Side-chain substitutions in a nanobody designed against 3-dehydroquinate dehydratase

The target was 3-dehydroquinate dehydratase: MKFTVVNGPNLNLLGLREPDLYGSLTLKQINQRLEQRASELGVELVFFQSNHEGDLVDALQKAGKETQGVILNAAAYTHTSVALRDAILCLEIPVIEVHLTNPQAREEFRQKSLIAAVCQGTVAGFGGASYLMALDWLALYKRE

The starting nanobody, numbered sequentially along the chain: EVQLVESGGGLVQAGGSLRLSCVASGITIEFMELAWYRQPPGNERDWVATIFMEALFYADSVKGRFTVSRDNAKNTLYLQMNSLEPEDTATYYCWDEIIDIWGQGTLVTVSS

Predicted complex (target, then binder):
Amino acid sequence: MKFTVVNGPNLNLLGLREPDLYGSLTLKQINQRLEQRASELGVELVFFQSNHEGDLVDALQKAGKETQGVILNAAAYTHTSVALRDAILCLEIPVIEVHLTNPQAREEFRQKSLIAAVCQGTVAGFGGASYLMALDWLALYKRE
Amino acid sequence: EVQLVESGGGLVQAGGSLRLSCVASGITIEFMELAWYRQPPGNERDWVATIFMEALFYADSVKGRFTVSRDNAKNTLYLQMNSLEPEDTATYYCWDEIIDIWGQGTLVTVSS
């Protein structure tokens, strides 16, 4: 089984200010944890990150053709991108929306996700573990 | 080193205007989700406005009076504040969510 991890704008800069303070996570460290877990589960992961909306749409379309599920952190496009919503809606594979923080505890505009309703589910507020929980669901708990 | 530096604060009479600037260094702001927050004296920081690409978001208390914008060539975020009220008195901060950095703040005082 093969899954794609798609990360939106600026997530490549995670941990930049003080990357080792209090175990700050970089995107590389998140992906390393995901690859270790994928190896334990006997699944394959593809990683993709872009700041550009069109690149993310193309990545979702490619994942729909080549993989069995998507873990998506759309970052700020979560609240702004009809294009990502429409791309997800056209997929026949599950997309799990993930967030590092809990958007419901933040600014009012973040409480509205344009993509949540077209995703299989949302995992939010657990930092890098949000991705790992999504991976476990896809690999172990997804119903045929 | 990544830094955000606010400027443009000062003393202004009610009904007046100010423009705040936040200059970023060590990062390029074009694709960033950048925000203005304010901290009134003795209170917690309150969200004011956020810009991401062409999307603009405002707290209800500032809608129609404040405008957030950016100049990618100058790597600078702006907050245009019009029709200022005494309740707008606060230290104003810019913030980036992903890197989780704050500027040092710029004080705005609105007198009656």

All structures and binding outcomes here came from computer prediction, and none was measured.

The first candidate was I99N, in the nanobody's CDR3, where Ile99 lay against the target's Leu13, Leu16 and Arg17. The modelled interaction became much weaker, and the starting sequence remained the working design. With no reliable placement for the variant, one can only infer that a polar amide suited this leucine-rich surface poorly.

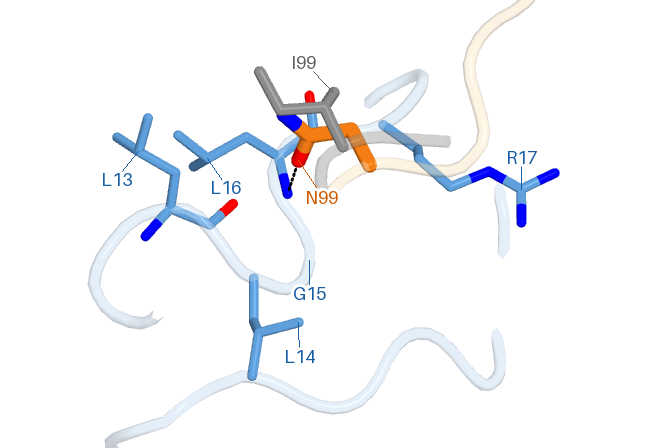
I99N near target Leu13, Leu16 and Arg17, with the old side chain gray, the new one orange and target residues blue. Here and below, any dashes link polar atoms that lie close in one sampled model; the text goes by what most predictions agree on, which may be fewer bonds.

Next came E30D/M32A/M53E/E54T, across CDR1 and CDR2. Met32 rested on the target's Asn10 and Met53 grazed its Tyr77, while Glu30 and Glu54 had no lasting contacts. The modelled interaction grew stronger, and this became the working design. Glu53 now lay against Tyr77 and hydrogen-bonded to it, whereas Ala32 only brushed Asn10. The binder's Phe31 lost a backbone hydrogen bond to Asn10, and its Ile98 lost touch with Leu13. The Tyr77 bond may have helped, but no substitution was tested separately.

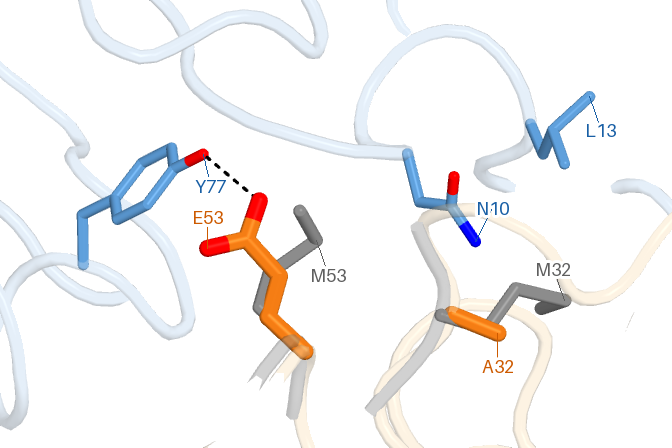
M53E and M32A with target Asn10, Leu13 and Tyr77.

F31W/F52L/F57T/I98V changed hydrophobic residues in all three CDRs. On the target, Phe31 met Asn51 and His52; Phe52 met Pro9, Ala76 and Tyr77; Phe57 met Thr80 and Phe109; and Ile98 met Asn10, Leu11 and Leu14. The result was a far weaker modelled interaction, with no dependable binding position. Resizing so many side chains together probably spoiled the fit.

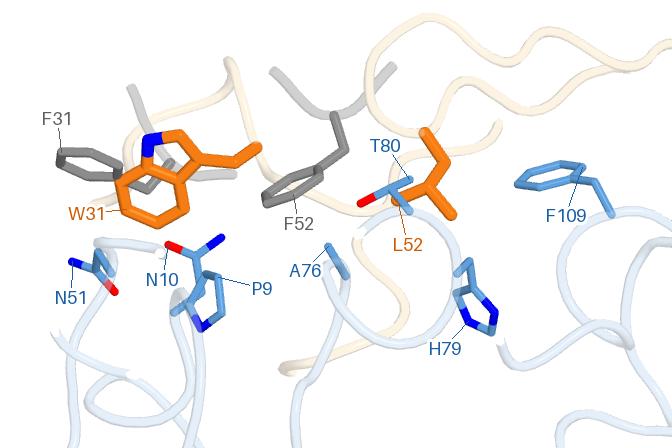
F31W and F52L near target Pro9, Asn10, Asn51, Ala76 and Thr80.

L56T replaced a CDR2 leucine that had no regular contact with the target. The modelled interaction strengthened, and the substitution was carried forward. Thr56 made no regular contact either, so the interface did not explain the gain. Threonine may simply have suited the nanobody's own structure better.

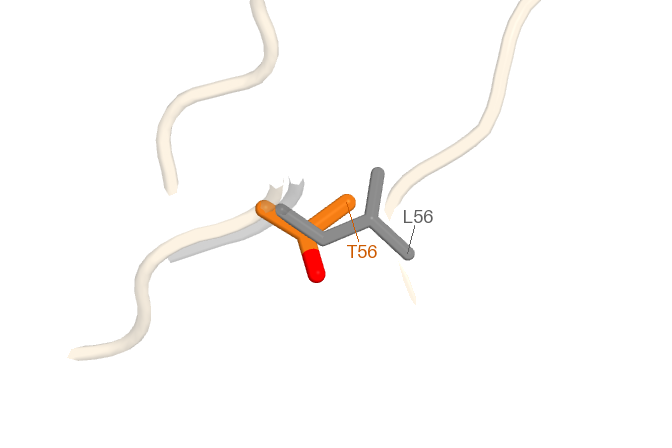
L56T, with no target residue close enough to be drawn.

In T28S/D100W, Thr28 of CDR1 stood clear of the target, while Asp100 of CDR3 formed a salt bridge with the target's Arg17. This candidate gave a stronger modelled interaction and took over as the working design. Ser28 also stood clear, but Trp100 spread across the target's Leu21, Tyr22 and Thr101, and the binder's Glu97 settled against Arg110. Burying a broad aromatic ring plausibly outweighed the lost charge pair, although a contribution from Ser28 could not be excluded.

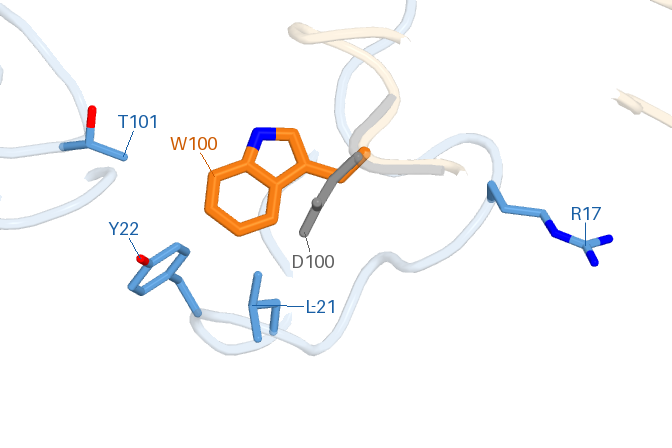
D100W with target Arg17, Leu21, Tyr22 and Thr101.

I98M put a longer, unbranched side chain where CDR3's Ile98 nestled against the target's Asn10, Leu11 and Leu14. The modelled interaction weakened sharply. Met98 reached the same residues, and the binder's Phe31 even regained its backbone bond to Asn10, so the contacts did not account for the drop. The site may have depended on isoleucine's exact shape.

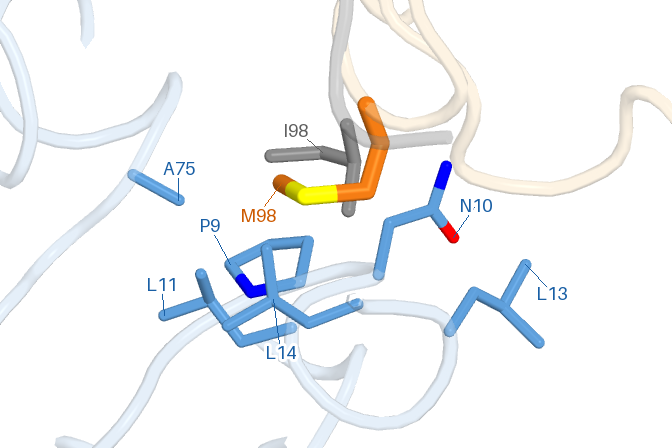
I98M among target Asn10, Leu11 and Leu14.

A32E/E53V/I98V/I99L altered Ala32 beside the target's Asn10, Glu53 on Tyr77, and the CDR3 isoleucines, which between them covered Asn10, Leu11, Leu13, Leu14 and Leu16. It left the modelled interaction much weaker. Glu32 made only glancing contacts, and Val53 could not hydrogen-bond to Tyr77. Val98 traded Leu11 and Leu14 for Leu13 and a backbone bond to Arg17, while Leu99 kept only Leu16. Looser hydrophobic packing and the missing Tyr77 bond could both have mattered.

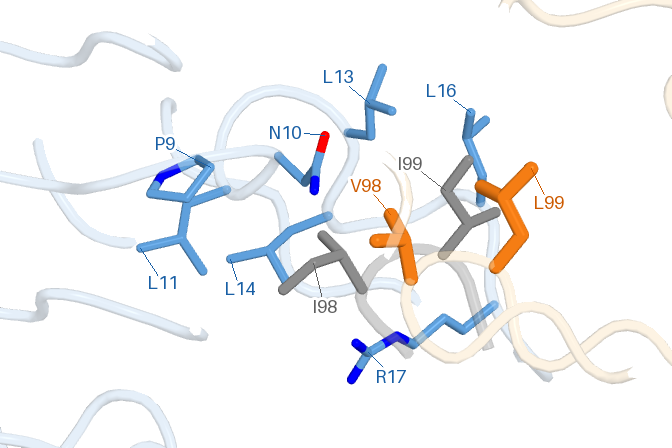
I98V and I99L near target Asn10, Leu11, Leu13, Leu14, Leu16 and Arg17.

F31G/E97D removed the CDR1 ring that lay on the target's Asn51 and His52, and shortened the CDR3 glutamate paired with Arg106 and Arg110. A much weaker modelled interaction followed. Gly31 only skimmed Pro9 and Asn10, and the binder's Ile98 slipped off Leu14. Asp97 kept the salt bridges but sat near the target's Glu107. Lost ring packing and repulsion between acids were both plausible causes.

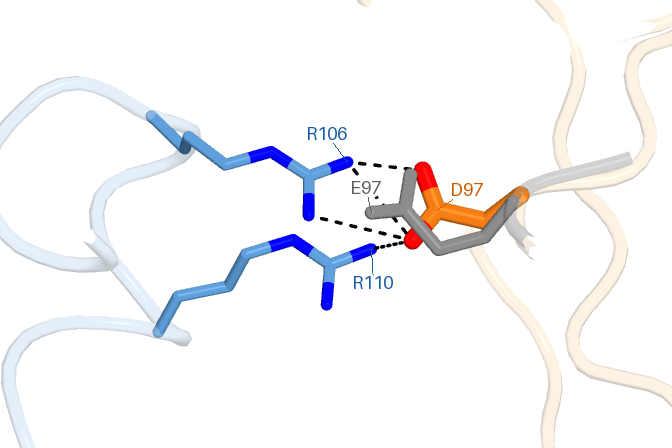
E97D with target Arg106 and Arg110.

I98W/W100V moved the tryptophan within CDR3, replacing Ile98 on the target's Asn10, Leu11 and Leu14, and Trp100 on Leu21, Tyr22 and Thr101. The modelled interaction got weaker. Trp98 held the old contacts and added Tyr22, to which the binder's Glu97 now hydrogen-bonded, but Val100 reached only Leu21. The binder also lost packing against Leu16, Ala76 and Arg110, suggesting that the relocated bulk unsettled its neighbours.

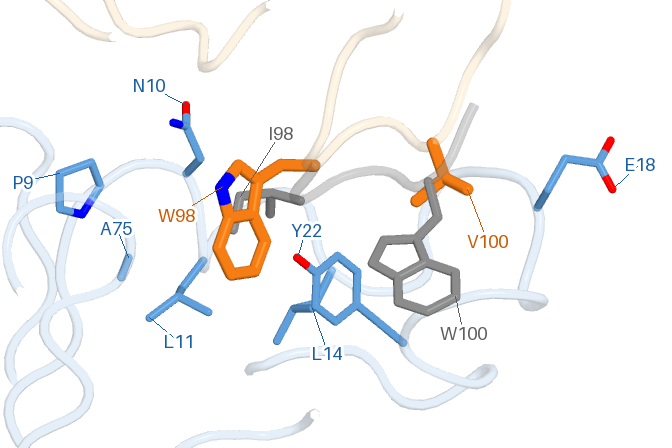
I98W and W100V near target Asn10, Leu11, Leu14 and Tyr22.

F57Y added a hydroxyl to the CDR2 ring touching the target's Thr80 and Phe109. The modelled interaction was essentially unchanged, and the working design kept phenylalanine. Tyr57 stayed on Phe109, though both it and the binder's Ala55 lost Thr80. Retaining the aromatic pairing was apparently enough.

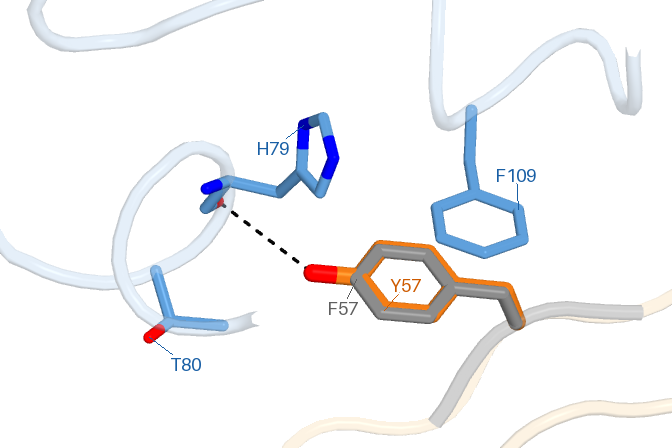
F57Y with target His79, Thr80 and Phe109.

I98T/I101V trimmed Ile98, seated on the target's Asn10, Leu11 and Leu14, and Ile101, which leaned on Arg17. Here the modelled interaction weakened. Thr98 retained only Asn10 and Val101 had no persistent partner, so the smaller side chains probably buried too little surface.

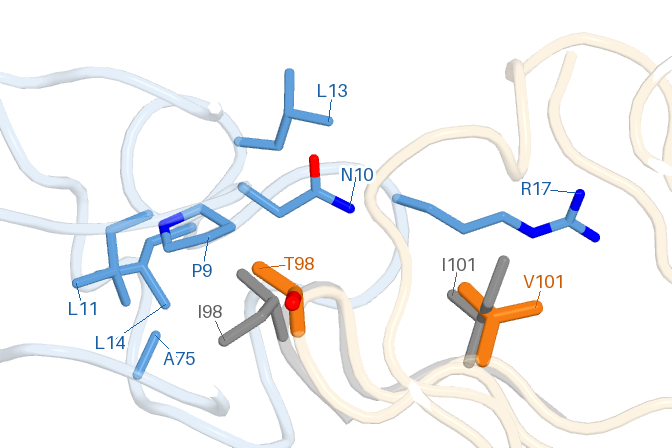
I98T and I101V near target Asn10, Leu11, Leu14 and Arg17.

E33W/I101V combined the same trim beside Arg17 with a change to CDR1's Glu33, which touched the target's Ala76 and formed a salt bridge with Arg110. The modelled interaction was far weaker, and the nanobody could not be placed with confidence. Tryptophan cannot supply that negative charge and may have crowded the site, though its effect was not isolated.

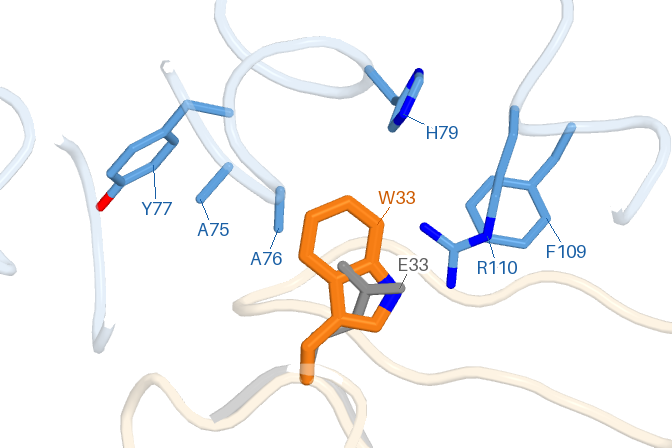
E33W, laid onto the earlier design's pose, near target Ala76, Phe109 and Arg110.

D30S/F31G/E97D/I99R changed Asp30, which had no settled contact, along with Phe31 on the target's Asn51 and His52, Glu97 on Arg106 and Arg110, and Ile99 on Leu13 and Leu16. This weakened the modelled interaction greatly. Ser30 stayed clear, Gly31 grazed Asn10, and Arg99 only brushed Leu13 and Arg17. Asp97 kept its salt bridges, but both it and the binder's Glu33 lay near the target's Glu107, while Ile98 shifted from Leu11 and Leu14 to Leu13. Poorer packing and charge repulsion likely combined.

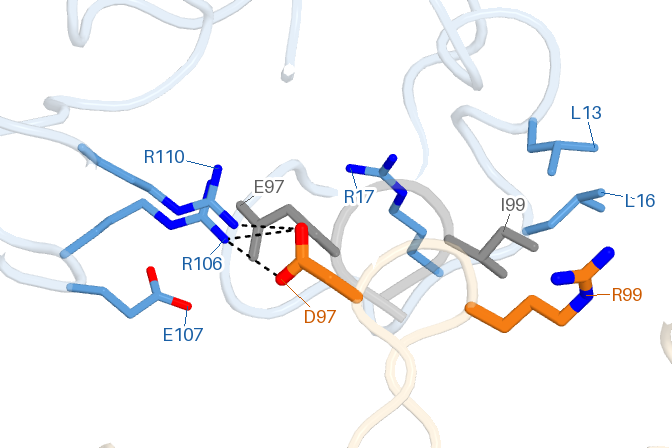
E97D and I99R with target Leu13, Leu16, Arg17, Arg106, Glu107 and Arg110.

I98L merely moved a methyl branch in the side chain facing the target's Asn10, Leu11 and Leu14. The modelled interaction became much weaker. Leu98 held Asn10 and Leu11 but missed Leu14. As with methionine, similar size and hydrophobicity seemed unable to stand in for isoleucine's shape.

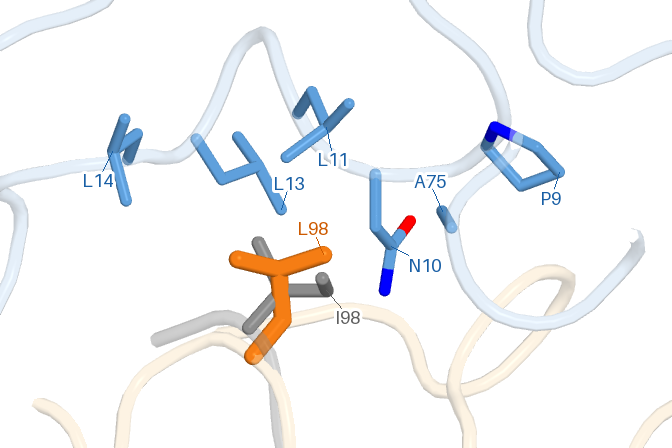
I98L among target Asn10, Leu11 and Leu14.

F31G/W100G stripped away the rings of Phe31, on the target's Asn51 and His52, and Trp100, on Leu21, Tyr22 and Thr101. The modelled interaction came out far weaker. Gly31 made a backbone hydrogen bond to Asn10, Gly100 had no lasting contact, and the binder's Glu97 lay close to the target's Glu107. A backbone bond was presumably poor compensation for so much uncovered surface.

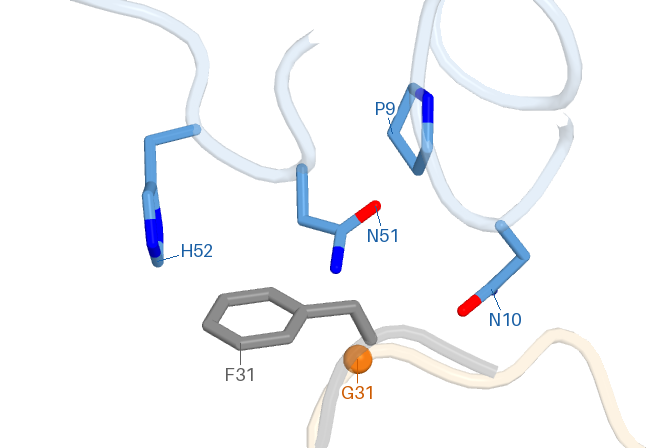
F31G near target Pro9, Asn10, Asn51 and His52.

A55G deleted the CDR2 methyl group that rested on the target's Thr80. It produced a much weaker modelled interaction. Gly55 hardly reached Thr80, and although the binder's Thr54 gained a hydrogen bond there, Glu53 no longer lay against Tyr77. Beyond the lost methyl, glycine's flexibility may have loosened the loop.

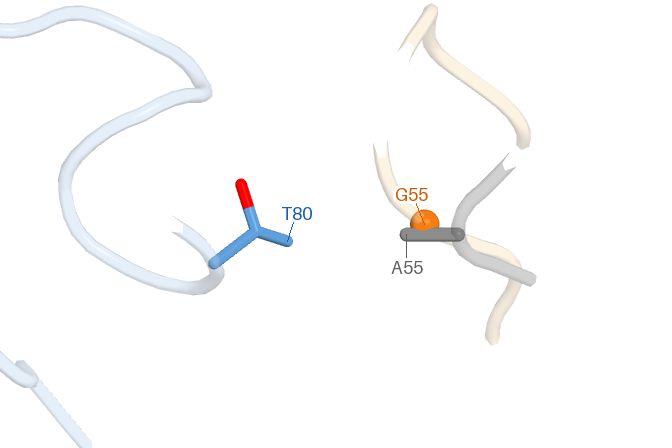
A55G beside target Thr80.

A32L/F57L/I98L/I99Y replaced Ala32 near the target's Asn10, Phe57 on Thr80 and Phe109, and the isoleucines at 98 and 99, which covered Asn10 and the nearby leucines. The modelled interaction weakened drastically, leaving no trustworthy arrangement to inspect. I98L had been costly alone and might have sufficed to cause this.

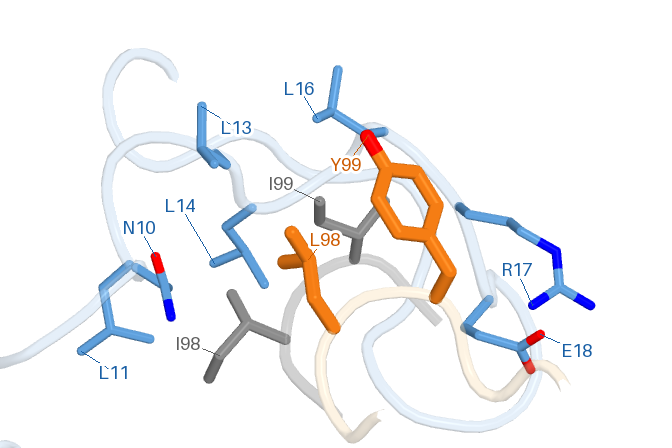
I98L and I99Y near target Asn10, Leu11, Leu13, Leu14 and Leu16.

F52Y/E97D/I99L/I101F kept each residue's broad chemistry. Phe52 had contacted the target's Pro9, Ala76 and Tyr77, Glu97 its Arg106 and Arg110, Ile99 its Leu13 and Leu16, and Ile101 its Arg17. The modelled interaction was much weaker, and the predicted placement was uncertain. Several shape mismatches may have added up, but none could be singled out.

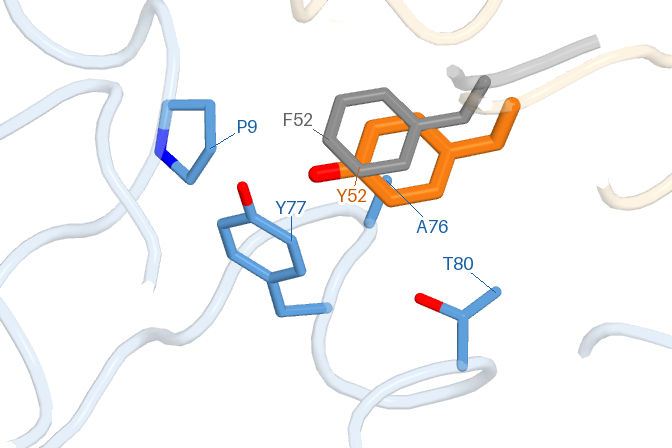
F52Y with target Pro9, Ala76, Tyr77 and Thr80.

The best design overall carried T28S/E30D/M32A/M53E/E54T/L56T/D100W. Its predicted interface was confident, and its modelled interaction was far stronger than that of the starting nanobody.

Its sequence was: EVQLVESGGGLVQAGGSLRLSCVASGISIDFAELAWYRQPPGNERDWVATIFETATFYADSVKGRFTVSRDNAKNTLYLQMNSLEPEDTATYYCWDEIIWIWGQGTLVTVSS

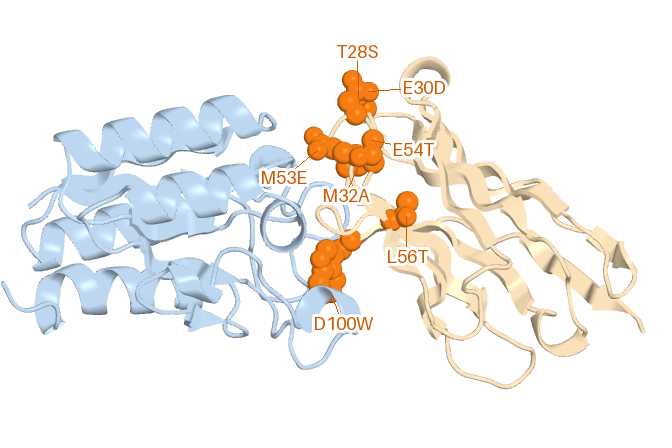
The final complex, with the target pale blue, the nanobody pale orange and side chains that differ from the start as orange spheres.

Against this target, the predictions favored a closely fitted hydrophobic CDR3: Ile98 on Asn10, Leu11 and Leu14, Ile99 on Leu13 and Leu16, Trp100 across Leu21, Tyr22 and Thr101, and Ile101 against Arg17. In CDR1 and CDR2, they favored Phe31 on Asn51 and His52, Phe52 on Pro9, Ala76 and Tyr77, phenylalanine or tyrosine at 57 on Phe109, and Ala55 on Thr80, along with threonine at 56, away from the interface. The preferred polar residues were Glu33 and Glu97 facing the target's Arg106/Arg110 patch and Glu53 bonded to Tyr77. Framework residues Tyr37 and Trp47, never varied, added contacts around the target's Glu107 and Phe109.

The clearest predicted penalties came from replacing Ile98, even with leucine or methionine, making position 99 polar, or reducing Ala55 to glycine. With less certainty, since these changes came in combinations, the predictions also argued against removing the rings at 31 and 100, losing the charge at 33, or shortening Glu97 to an aspartate that sat near the target's Glu107.